# Fitting a minibinder to the surface of CesT

The surface covered by this binder lies on CesT, a Tir chaperone family protein. It consists mostly of strands and neighboring loops, where acidic side chains mix with leucines, a proline and a tyrosine. The binder is a helical minibinder of 77 residues.

Target sequence: MKTFEDIRAHCQSRWSLKDDDPYLISFDLPVADGVRSQSLFLSELEIEDGRRCVRVSAPVAPLAGADPLRALRFNWEQRVGYLAANDLDGVAYLQLCENRPYNALDAGELDRVITELGALADRIAQVIAARLAEAQ

Starting binder sequence: SWEDPAEVSARLLAQFEPILAKLRKLEQGPSSEKLNEVDAEFQAVFREMRRHDLLDKPLRKVVRASVKIIKKLKAAQ

Predicted starting complex, target first:
């Protein structure tokens, strides 16, 4: 893929876009065999030297219910993707993210990143929810 | 040490609004000669918005409107 419009056009052909801006799109991905829905965001980032990449991100859980040390340990152990904190509609959220240069993405690779990141984000969210339920 | 995102957002919105007004005037009238100048002005503010990774709804709305007009005017050339 060469531009963010290529990303947008591909995703629009596969999913119903919620956010649809020149640099940011979002949609809901069916996960757990359609039992749950996982929000996904794709955004264009500017990096050093004016180069650009795509960030695929999936909100996992409110940060207040997460353990930052476990998230940092996850990042050491996980070979693909990273957990970060960023706001979603004014609330700090733990987000699972992956960054890719445009030349590393074709339609198939983009679909694989979206599907795998969405499924992993849902699994992490279920683990966090189970831990919170046990602590009560 | 870091810039307040709300202050940056307000500053960029204040820069985008006159640009959008210029684009709307170009859409109503003649001259494609000024489109490249206004587009360059837009792109400079847009680059700064992207460096801060700002996703505020007011900023996204003004950017969407501006891009729509720029694309329309370029297609008419």
């Amino acid at each position: 893929m060469k531009t963010f419009e290529d990303i947008r056009a591909h995703c629009q052909s596969r999913w119903s876009l919620k956010d649809d801006d020149p640099y940011l799109i979002s949609f809901d991905l069916p996960v757990a065999d359609g039992v749950r829905s996982q929000s996904l965001f794709l955004s264009e980032l500017e990096i050093e030297d004016g180069r650009r990449c795509v960030r695929v991100s999936a909100p996992v859980a409110p940060l207040a219910g997460a353990d930052p040390l476990r998230a940092l340990r996850f990042n050491w152990e996980q070979r693909v993707g990273y957990l970060a904190a960023n706001d979603l509609d004014g609330v700090a959220y733990l987000q699972l993210c992956e960054n890719r240069p445009y030349n590393a993405l074709d339609a198939g690779e983009l679909d694989r990143v979206i599907t795998e990141l969405g499924a992993l984000a849902d699994r992490i969210a279920q683990v966090i929810a189970a831990r919170l339920a046990e602590a009560q | 040490s870091w810039e307040d995102p709300a202050e940056v957002s307000a500053r960029l919105l204040a820069q985008f609004e006159p640009i959008l007004a210029k684009l709307r005037k170009l859409e109503q009238g003649p001259s494609s000669e000024k489109l490249n100048e206004v587009d360059a002005e837009f792109q400079a503010v847009f680059r700064e918005m992207r460096r801060h990774d700002l996703l505020d709804k007011p900023l996204r709305k003004v950017v969407r409107a501006s891009v729509k007009i720029i694309k329309k005017l370029k297609a008419a050339q």

Structures and outcomes alike are computed rather than measured, with each effect drawn from a comparison of predicted interfaces. Every candidate is judged against the parent sequence, meaning the best design so far. All edits are to the binder.

## Leu55→Trp + Arg60→Tyr

Q: Leu55 lies in a loop and Arg60 in helix 3. The starting binder cannot be placed reliably on CesT, so their contacts are unknown. Is Leu55→Trp + Arg60→Tyr expected to enhance or reduce affinity?

A: It is expected to reduce it. The two aromatic side chains leave the placement uncertain, so no contact explains the decline.

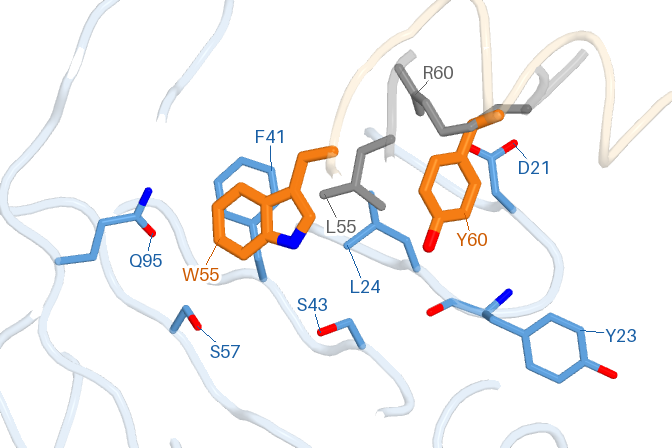
Leu55→Trp + Arg60→Tyr, with old side chains in gray, new ones in orange and target residues, including Tyr23, Leu24 and Phe41, in blue. Only one of the repeated predictions is pictured each time, with dashes for its possible hydrogen bonds; a bond that most other predictions lack is treated as absent in the text.

## Arg50→Ser + Val63→Phe

Q: Arg50 in helix 2 and Val63 in helix 3 have no assignable partners. Is Arg50→Ser + Val63→Phe harmful or helpful to the complex?

A: Harmful, by prediction. The candidate loses a charge and gains bulk, but without a dependable structure neither change can be singled out.

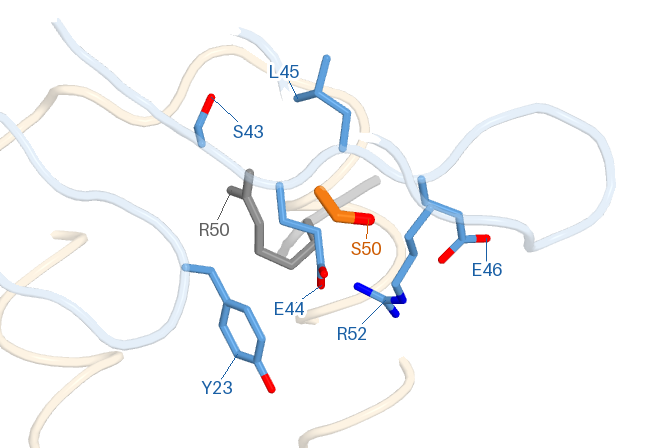
Arg50→Ser with target Glu44, Leu45 and Glu46.

## Arg60→Asn + Arg64→Tyr

Q: Both arginines sit in helix 3, their contacts undetermined. If the parent sequence acquires Arg60→Asn + Arg64→Tyr, which way does predicted binding move?

A: Downward, most likely. No clear docking emerges. Losing two positive charges may be unhelpful against an acidic surface.

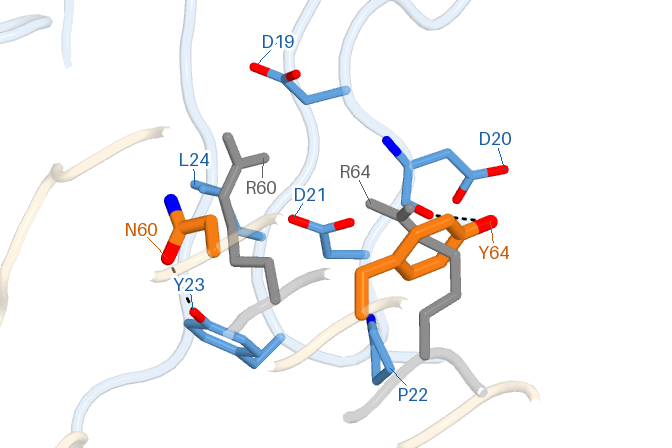
Arg60→Asn + Arg64→Tyr with target Asp19, Asp21 and Tyr23.

## Met49→Val + Arg60→Met

Q: Met49 in helix 2, like Arg60, has no established contacts. How is binding affected by Met49→Val + Arg60→Met?

A: Negatively, as modelled, and the complex remains ill defined. Valine suits helices less well than methionine, and methionine lacks arginine's charge, so either edit could contribute.

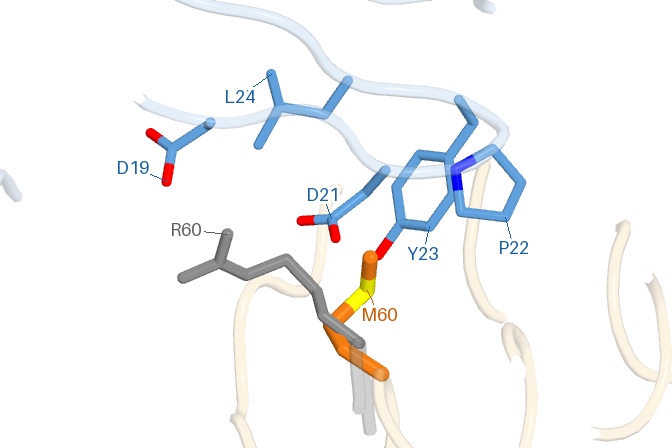
Arg60→Met with target Asp19, Asp21 and Leu24.

## Phe46→Ile + Met49→Leu

Q: Phe46 and Met49 lie about a turn apart in helix 2, their partners unknown. Is the Phe46→Ile + Met49→Leu candidate a better binder than the parent sequence?

A: No, it is predicted to be poorer. Both positions stay hydrophobic, and there is no trustworthy interface to supply a reason. The starting design remains the parent sequence.

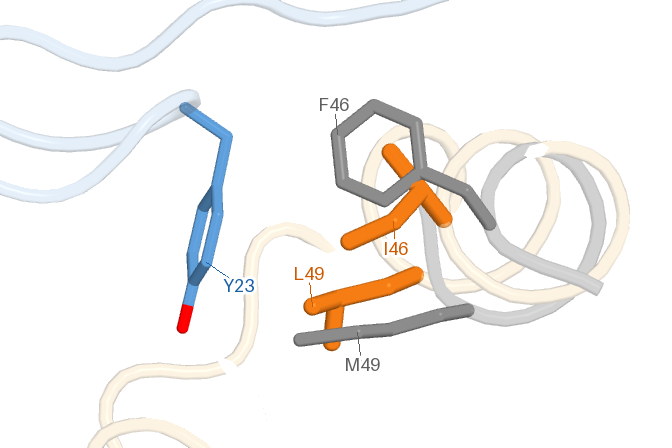
Phe46→Ile + Met49→Leu with target Tyr23.

## Asp53→Ala + Leu55→Phe

Q: Asp53 and Leu55 occupy the loop between helices 2 and 3, with unresolved contacts. Is Asp53→Ala + Leu55→Phe a gain or a loss for binding?

A: A predicted gain, and both edits are carried forward. The binder now takes a defined position: Phe55 rests against target Tyr23, Ser43 and Leu45, while Ala53 grazes target Leu45 and Arg55. The ring may fill this patch better than leucine, and removing aspartate may ease repulsion from the acidic target. Their shares cannot be separated.

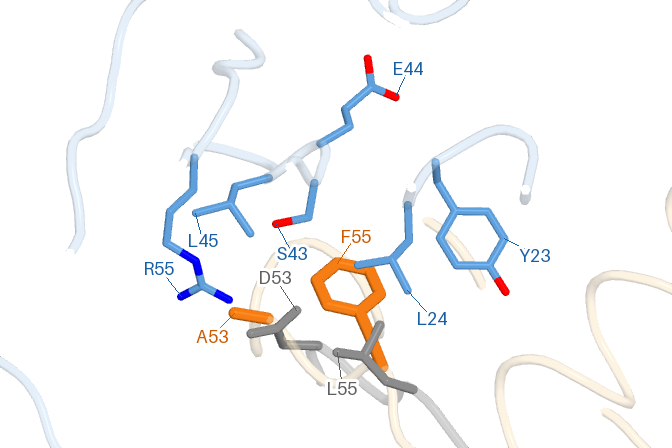
Asp53→Ala + Leu55→Phe with target Tyr23, Ser43, Leu45 and Arg55.

## Arg50→Ser

Q: Arg50 lies along target Glu44, Leu45 and Glu46, forming salt bridges to both glutamates and a backbone-to-backbone hydrogen bond with Glu46. The like charge of target Arg52 is close by. Is Arg50→Ser expected to enhance or reduce affinity?

A: It is expected to reduce it, and the placement becomes uncertain. Serine is short and neutral, so the lost bridges and packing probably outweigh any relief from repulsion.

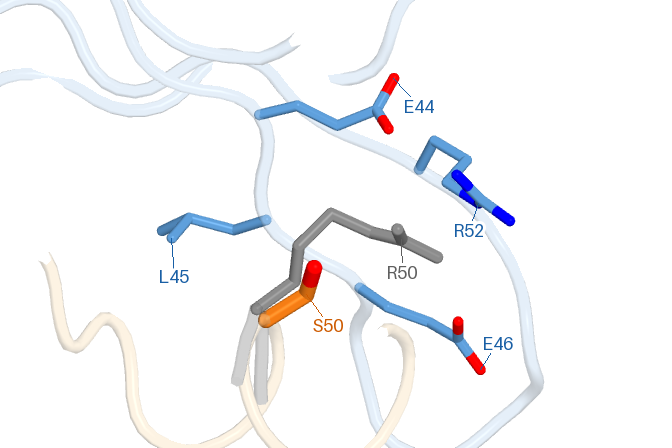
Arg50→Ser with target Glu44, Leu45, Glu46 and Arg52.

## Arg64→Ser

Q: Arg64 in helix 3 forms a salt bridge with target Asp21. Is Arg64→Ser harmful or helpful to the complex?

A: Neither; the prediction is roughly neutral, and the parent sequence keeps arginine. Ser64 only brushes target Asp21 and Tyr23. Elsewhere, binder Ala53 settles against target Leu45, and binder Arg50 loses its bridge to target Glu44. The bridge from position 64 appears dispensable here.

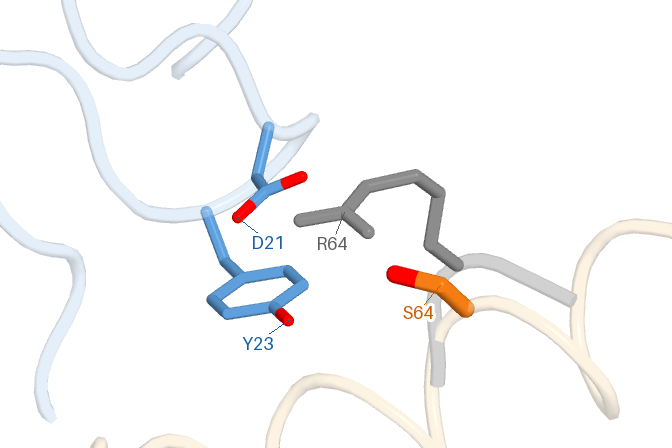
Arg64→Ser with target Asp21 and Tyr23.

## Phe55→Tyr + Arg60→Glu

Q: Phe55 contacts target Tyr23, Ser43 and Leu45. Arg60 pairs with target Asp19, leans on target Tyr23 and Leu24, and has a backbone hydrogen bond with that tyrosine. If the parent sequence acquires Phe55→Tyr + Arg60→Glu, which way does predicted binding move?

A: Downward, most likely, with no reliable docking. Glutamate probably repels the target's aspartates. The effect of the added hydroxyl at position 55 is not isolated.

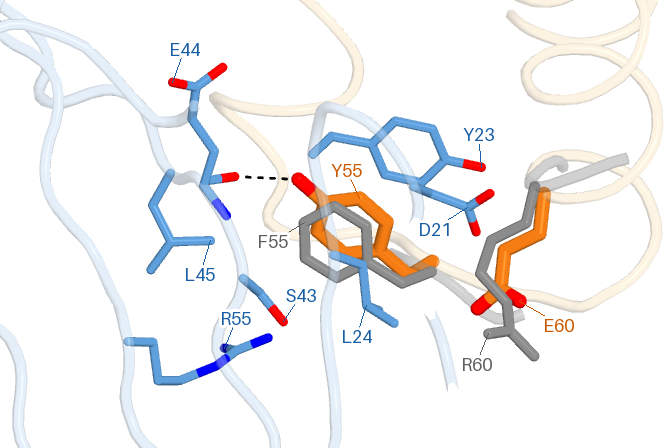
Phe55→Tyr + Arg60→Glu with target Asp21, Tyr23, Ser43 and Leu45.

## Phe46→Ile + Phe55→Leu

Q: Both phenylalanines touch target Tyr23, and Phe55 also reaches target Ser43 and Leu45. How is binding affected by Phe46→Ile + Phe55→Leu?

A: Negatively, in the prediction, and the binder loses its defined position. This fits a preference for phenylalanine over leucine at position 55, although Ile46 could share the blame.

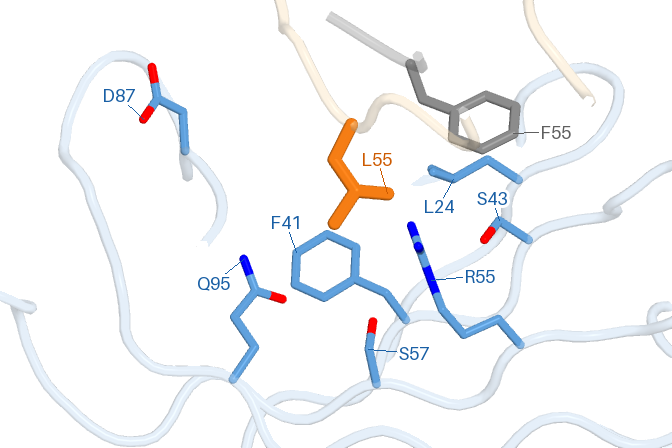
Phe55→Leu with target Leu24, Phe41 and Ser43.

## Arg60→Glu

Q: From helix 3, Arg60 bridges to target Asp19 and contacts target Tyr23 and Leu24. Is the candidate with Arg60→Glu alone a better binder than the parent sequence?

A: No, it is predicted to be far poorer, and it cannot be placed with confidence. Charge reversal here is damaging by itself, probably because an attraction to target Asp19 becomes a repulsion.

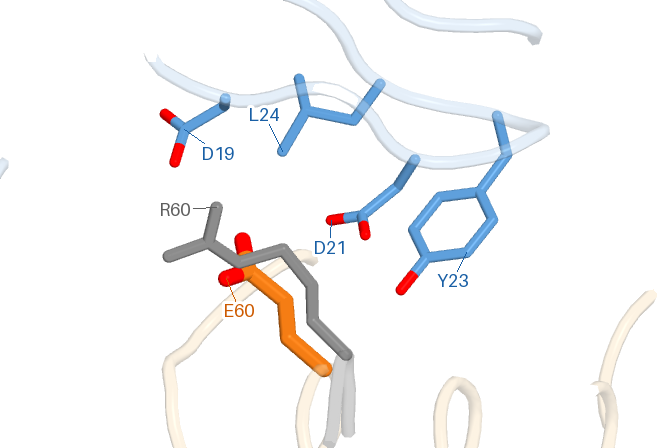
Arg60→Glu with target Asp19, Asp21, Tyr23 and Leu24.

## Arg50→His + Lys57→Trp

Q: Arg50 pairs with target Glu44 and Glu46, and Lys57 in helix 3 with target Asp89. Is Arg50→His + Lys57→Trp a gain or a loss for binding?

A: A predicted loss, leaving the complex poorly defined. Histidine is mostly neutral and tryptophan is uncharged, so the candidate presumably gives up salt bridges at two separate sites.

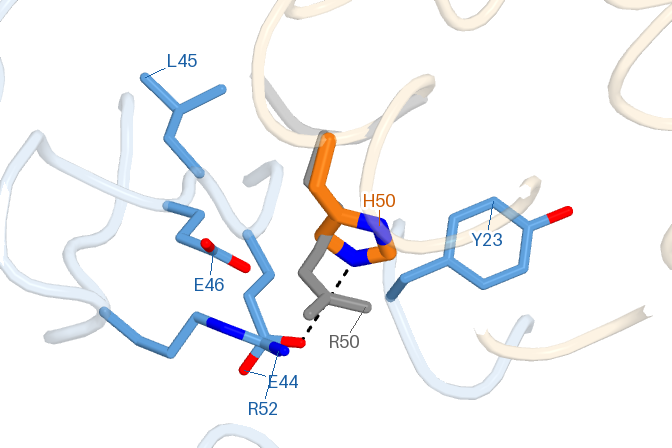
Arg50→His with target Tyr23, Glu44 and Glu46.

## Arg47→Lys + Lys57→Arg

Q: Arg47 in helix 2 rests against target Glu46, while Lys57 bridges to target Asp89. Is Arg47→Lys + Lys57→Arg expected to enhance or reduce affinity?

A: It is expected to enhance it greatly, and both edits join the parent sequence. Lys47 adds a salt bridge to target Glu46, and Arg57 keeps the one to target Asp89. Binder Phe46, Arg50 and Ala53 gain packing against target Pro22, Tyr23 and Leu45, respectively, while binder Arg50, Phe55 and Val63 lose it against target Glu46, Leu45 and Tyr23. Net charge is unchanged, so the benefit probably comes from the reach and shape of the charged groups. Neither edit can take sole credit.

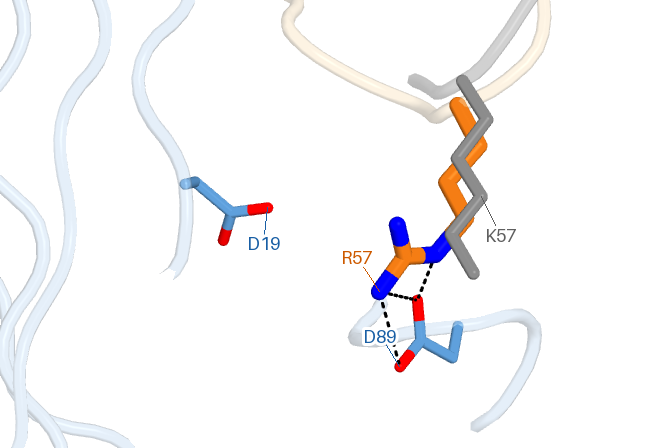
Lys57→Arg with target Asp19 and Asp89.

## Lys47→Leu + Arg57→Pro

Q: Lys47 pairs with target Glu46, and Arg57 with target Asp89. Is Lys47→Leu + Arg57→Pro harmful or helpful to the complex?

A: Very harmful, as computed. Leu47 still touches target Glu46 but offers no charge, and Pro57 makes no lasting contact with CesT. Packing also shifts, with binder Phe46 leaving target Pro22. The two missing salt bridges are a likely cause, and proline may also alter the beginning of helix 3.

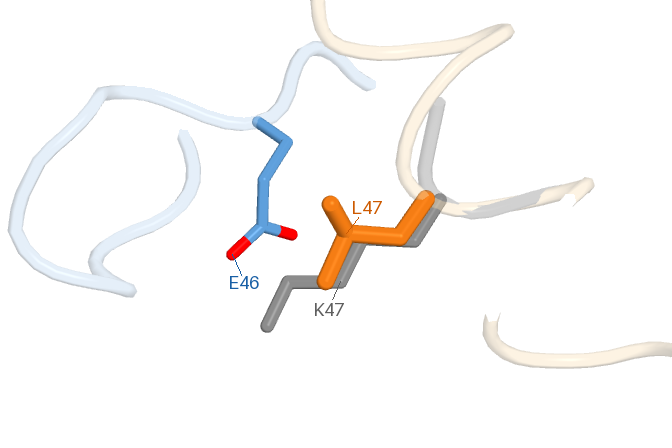
Lys47→Leu with target Glu46.

## Phe46→Leu + Arg60→His

Q: Phe46 sits against target Pro22 and Tyr23. Arg60 now bridges to both Asp19 and Asp21 of the target and touches its Leu24. If the parent sequence acquires Phe46→Leu + Arg60→His, which way does predicted binding move?

A: Sharply downward, and no dependable arrangement remains. Histidine probably lacks the reach and charge to engage both aspartates. The part played by Leu46 is unclear.

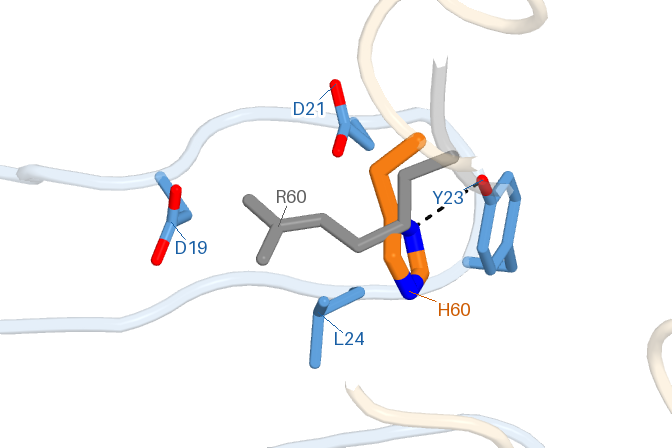
Arg60→His with target Asp19, Asp21, Tyr23 and Leu24.

## Lys47→Tyr + Arg51→Val

Q: Lys47 and Arg51 both contact target Glu46 from helix 2, the lysine also forming a salt bridge. How is binding affected by Lys47→Tyr + Arg51→Val?

A: Very negatively, by prediction. The new contacts cannot be assigned, but removing two positive charges beside a glutamate is a plausible cause. The branched valine may also weaken the helix.

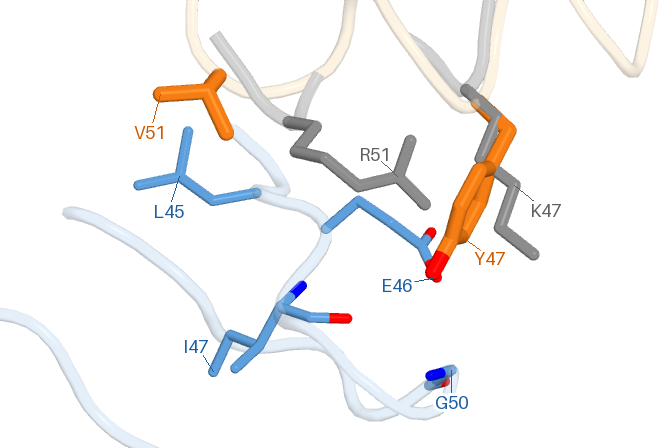
Lys47→Tyr + Arg51→Val, laid onto the parent's pose, with target Leu45, Glu46 and Ile47.

## Arg60→Lys

Q: Arg60 forms salt bridges with target Asp19 and Asp21 and lies against target Leu24. Is the Arg60→Lys candidate a better binder than the parent sequence?

A: No, it is predicted to be much poorer. Lys60 keeps the bridge to target Asp19 and contacts target Tyr23 and Leu24, but misses target Asp21. Binder Phe46, Arg50 and Ala53 also lose some packing, though other contacts form. Positive charge alone seems insufficient: arginine's broad guanidinium group can span two carboxylates more readily than lysine's single amine.

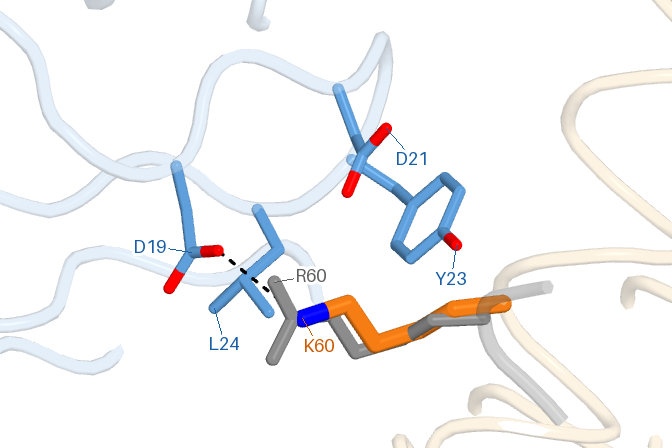
Arg60→Lys with target Asp19, Asp21, Tyr23 and Leu24.

## Phe46→Ala

Q: Phe46 in helix 2 holds its ring against target Pro22 and Tyr23. Is Phe46→Ala a gain or a loss for binding?

A: A large predicted gain, and the edit is kept. Ala46 still touches target Tyr23, which binder Met49 and Val63 now reach too. Binder Phe55 regains target Leu45 as binder Ala53 lets go of it. Removing the ring may allow neighboring side chains to close around the tyrosine. Isoleucine and leucine at position 46 appear only alongside other edits, so their results do not contradict this reading.

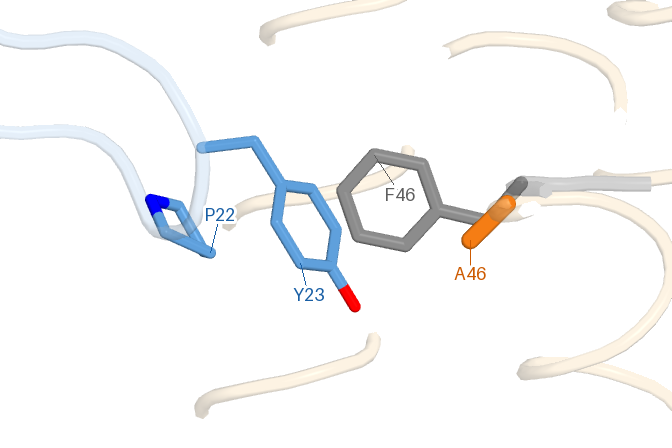
Phe46→Ala with target Pro22 and Tyr23.

## Arg60→His

Q: In the parent sequence with Ala46, Arg60 lies against target Asp19 and bridges to both it and target Asp21. Is Arg60→His expected to enhance or reduce affinity?

A: It is expected to reduce it greatly, so arginine stays. His60 touches target Asp21 and Leu24 but forms neither salt bridge. Binder Phe55 leaves target Tyr23, Ser43 and Leu45 for target Phe41, and a new bridge from binder Arg57 to target Asp19 fails to compensate. Arg60 probably helps hold the wider interface in register.

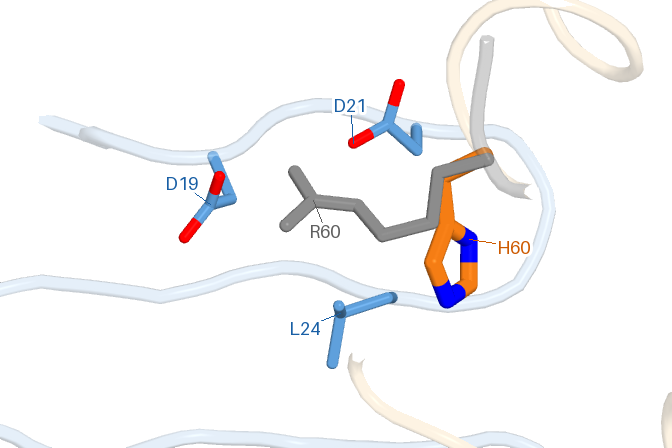
Arg60→His with target Asp19, Asp21 and Leu24.

## What CesT wants from a binder

The best design in the series by predicted binding ranks far above the start and carries Phe46→Ala + Arg47→Lys + Asp53→Ala + Leu55→Phe + Lys57→Arg. Its interface is modelled with confidence, though whether it really binds is unknown.

Final binder sequence: SWEDPAEVSARLLAQFEPILAKLRKLEQGPSSEKLNEVDAEFQAVAKEMRRHALFDRPLRKVVRASVKIIKKLKAAQ

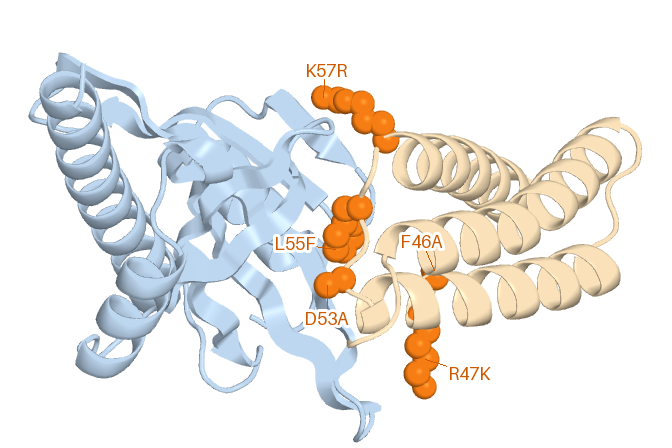
The whole final complex, with the target in pale blue, the binder in pale orange and side chains that differ from the start as orange spheres.

The predictions favor long, positive side chains facing the target's acidic groups. The clearest case is binder Arg60, which spans target Asp19 and Asp21; lysine, histidine and glutamate each fare far worse as single edits. Binder Arg50 pairs with target Glu44 and Glu46 and hydrogen bonds to that strand's backbone. Binder Lys47 and Arg57 are favored as a pair, facing target Glu46 and Asp89, although only Arg57 retains its salt bridge in the final complex. Binder Arg64 also bridges to target Asp21, but serine does about as well in the one candidate that tests it.

Around target Tyr23, the predictions favor a closely fitted hydrophobic cluster. Binder Phe55, introduced together with the neutral Ala53, covers target Tyr23, Leu24, Ser43 and Leu45. A small Ala46 appears to let binder Met49 and Val63 reach the same tyrosine, while binder Val63 and Val67 cover target Pro22.

The predictions argue against replacing Arg60 or Arg50, stripping positive charge from the other residues facing target Glu46 and Asp89, or crowding position 46 with phenylalanine. On this surface, the shape of a side chain appears to matter alongside its charge.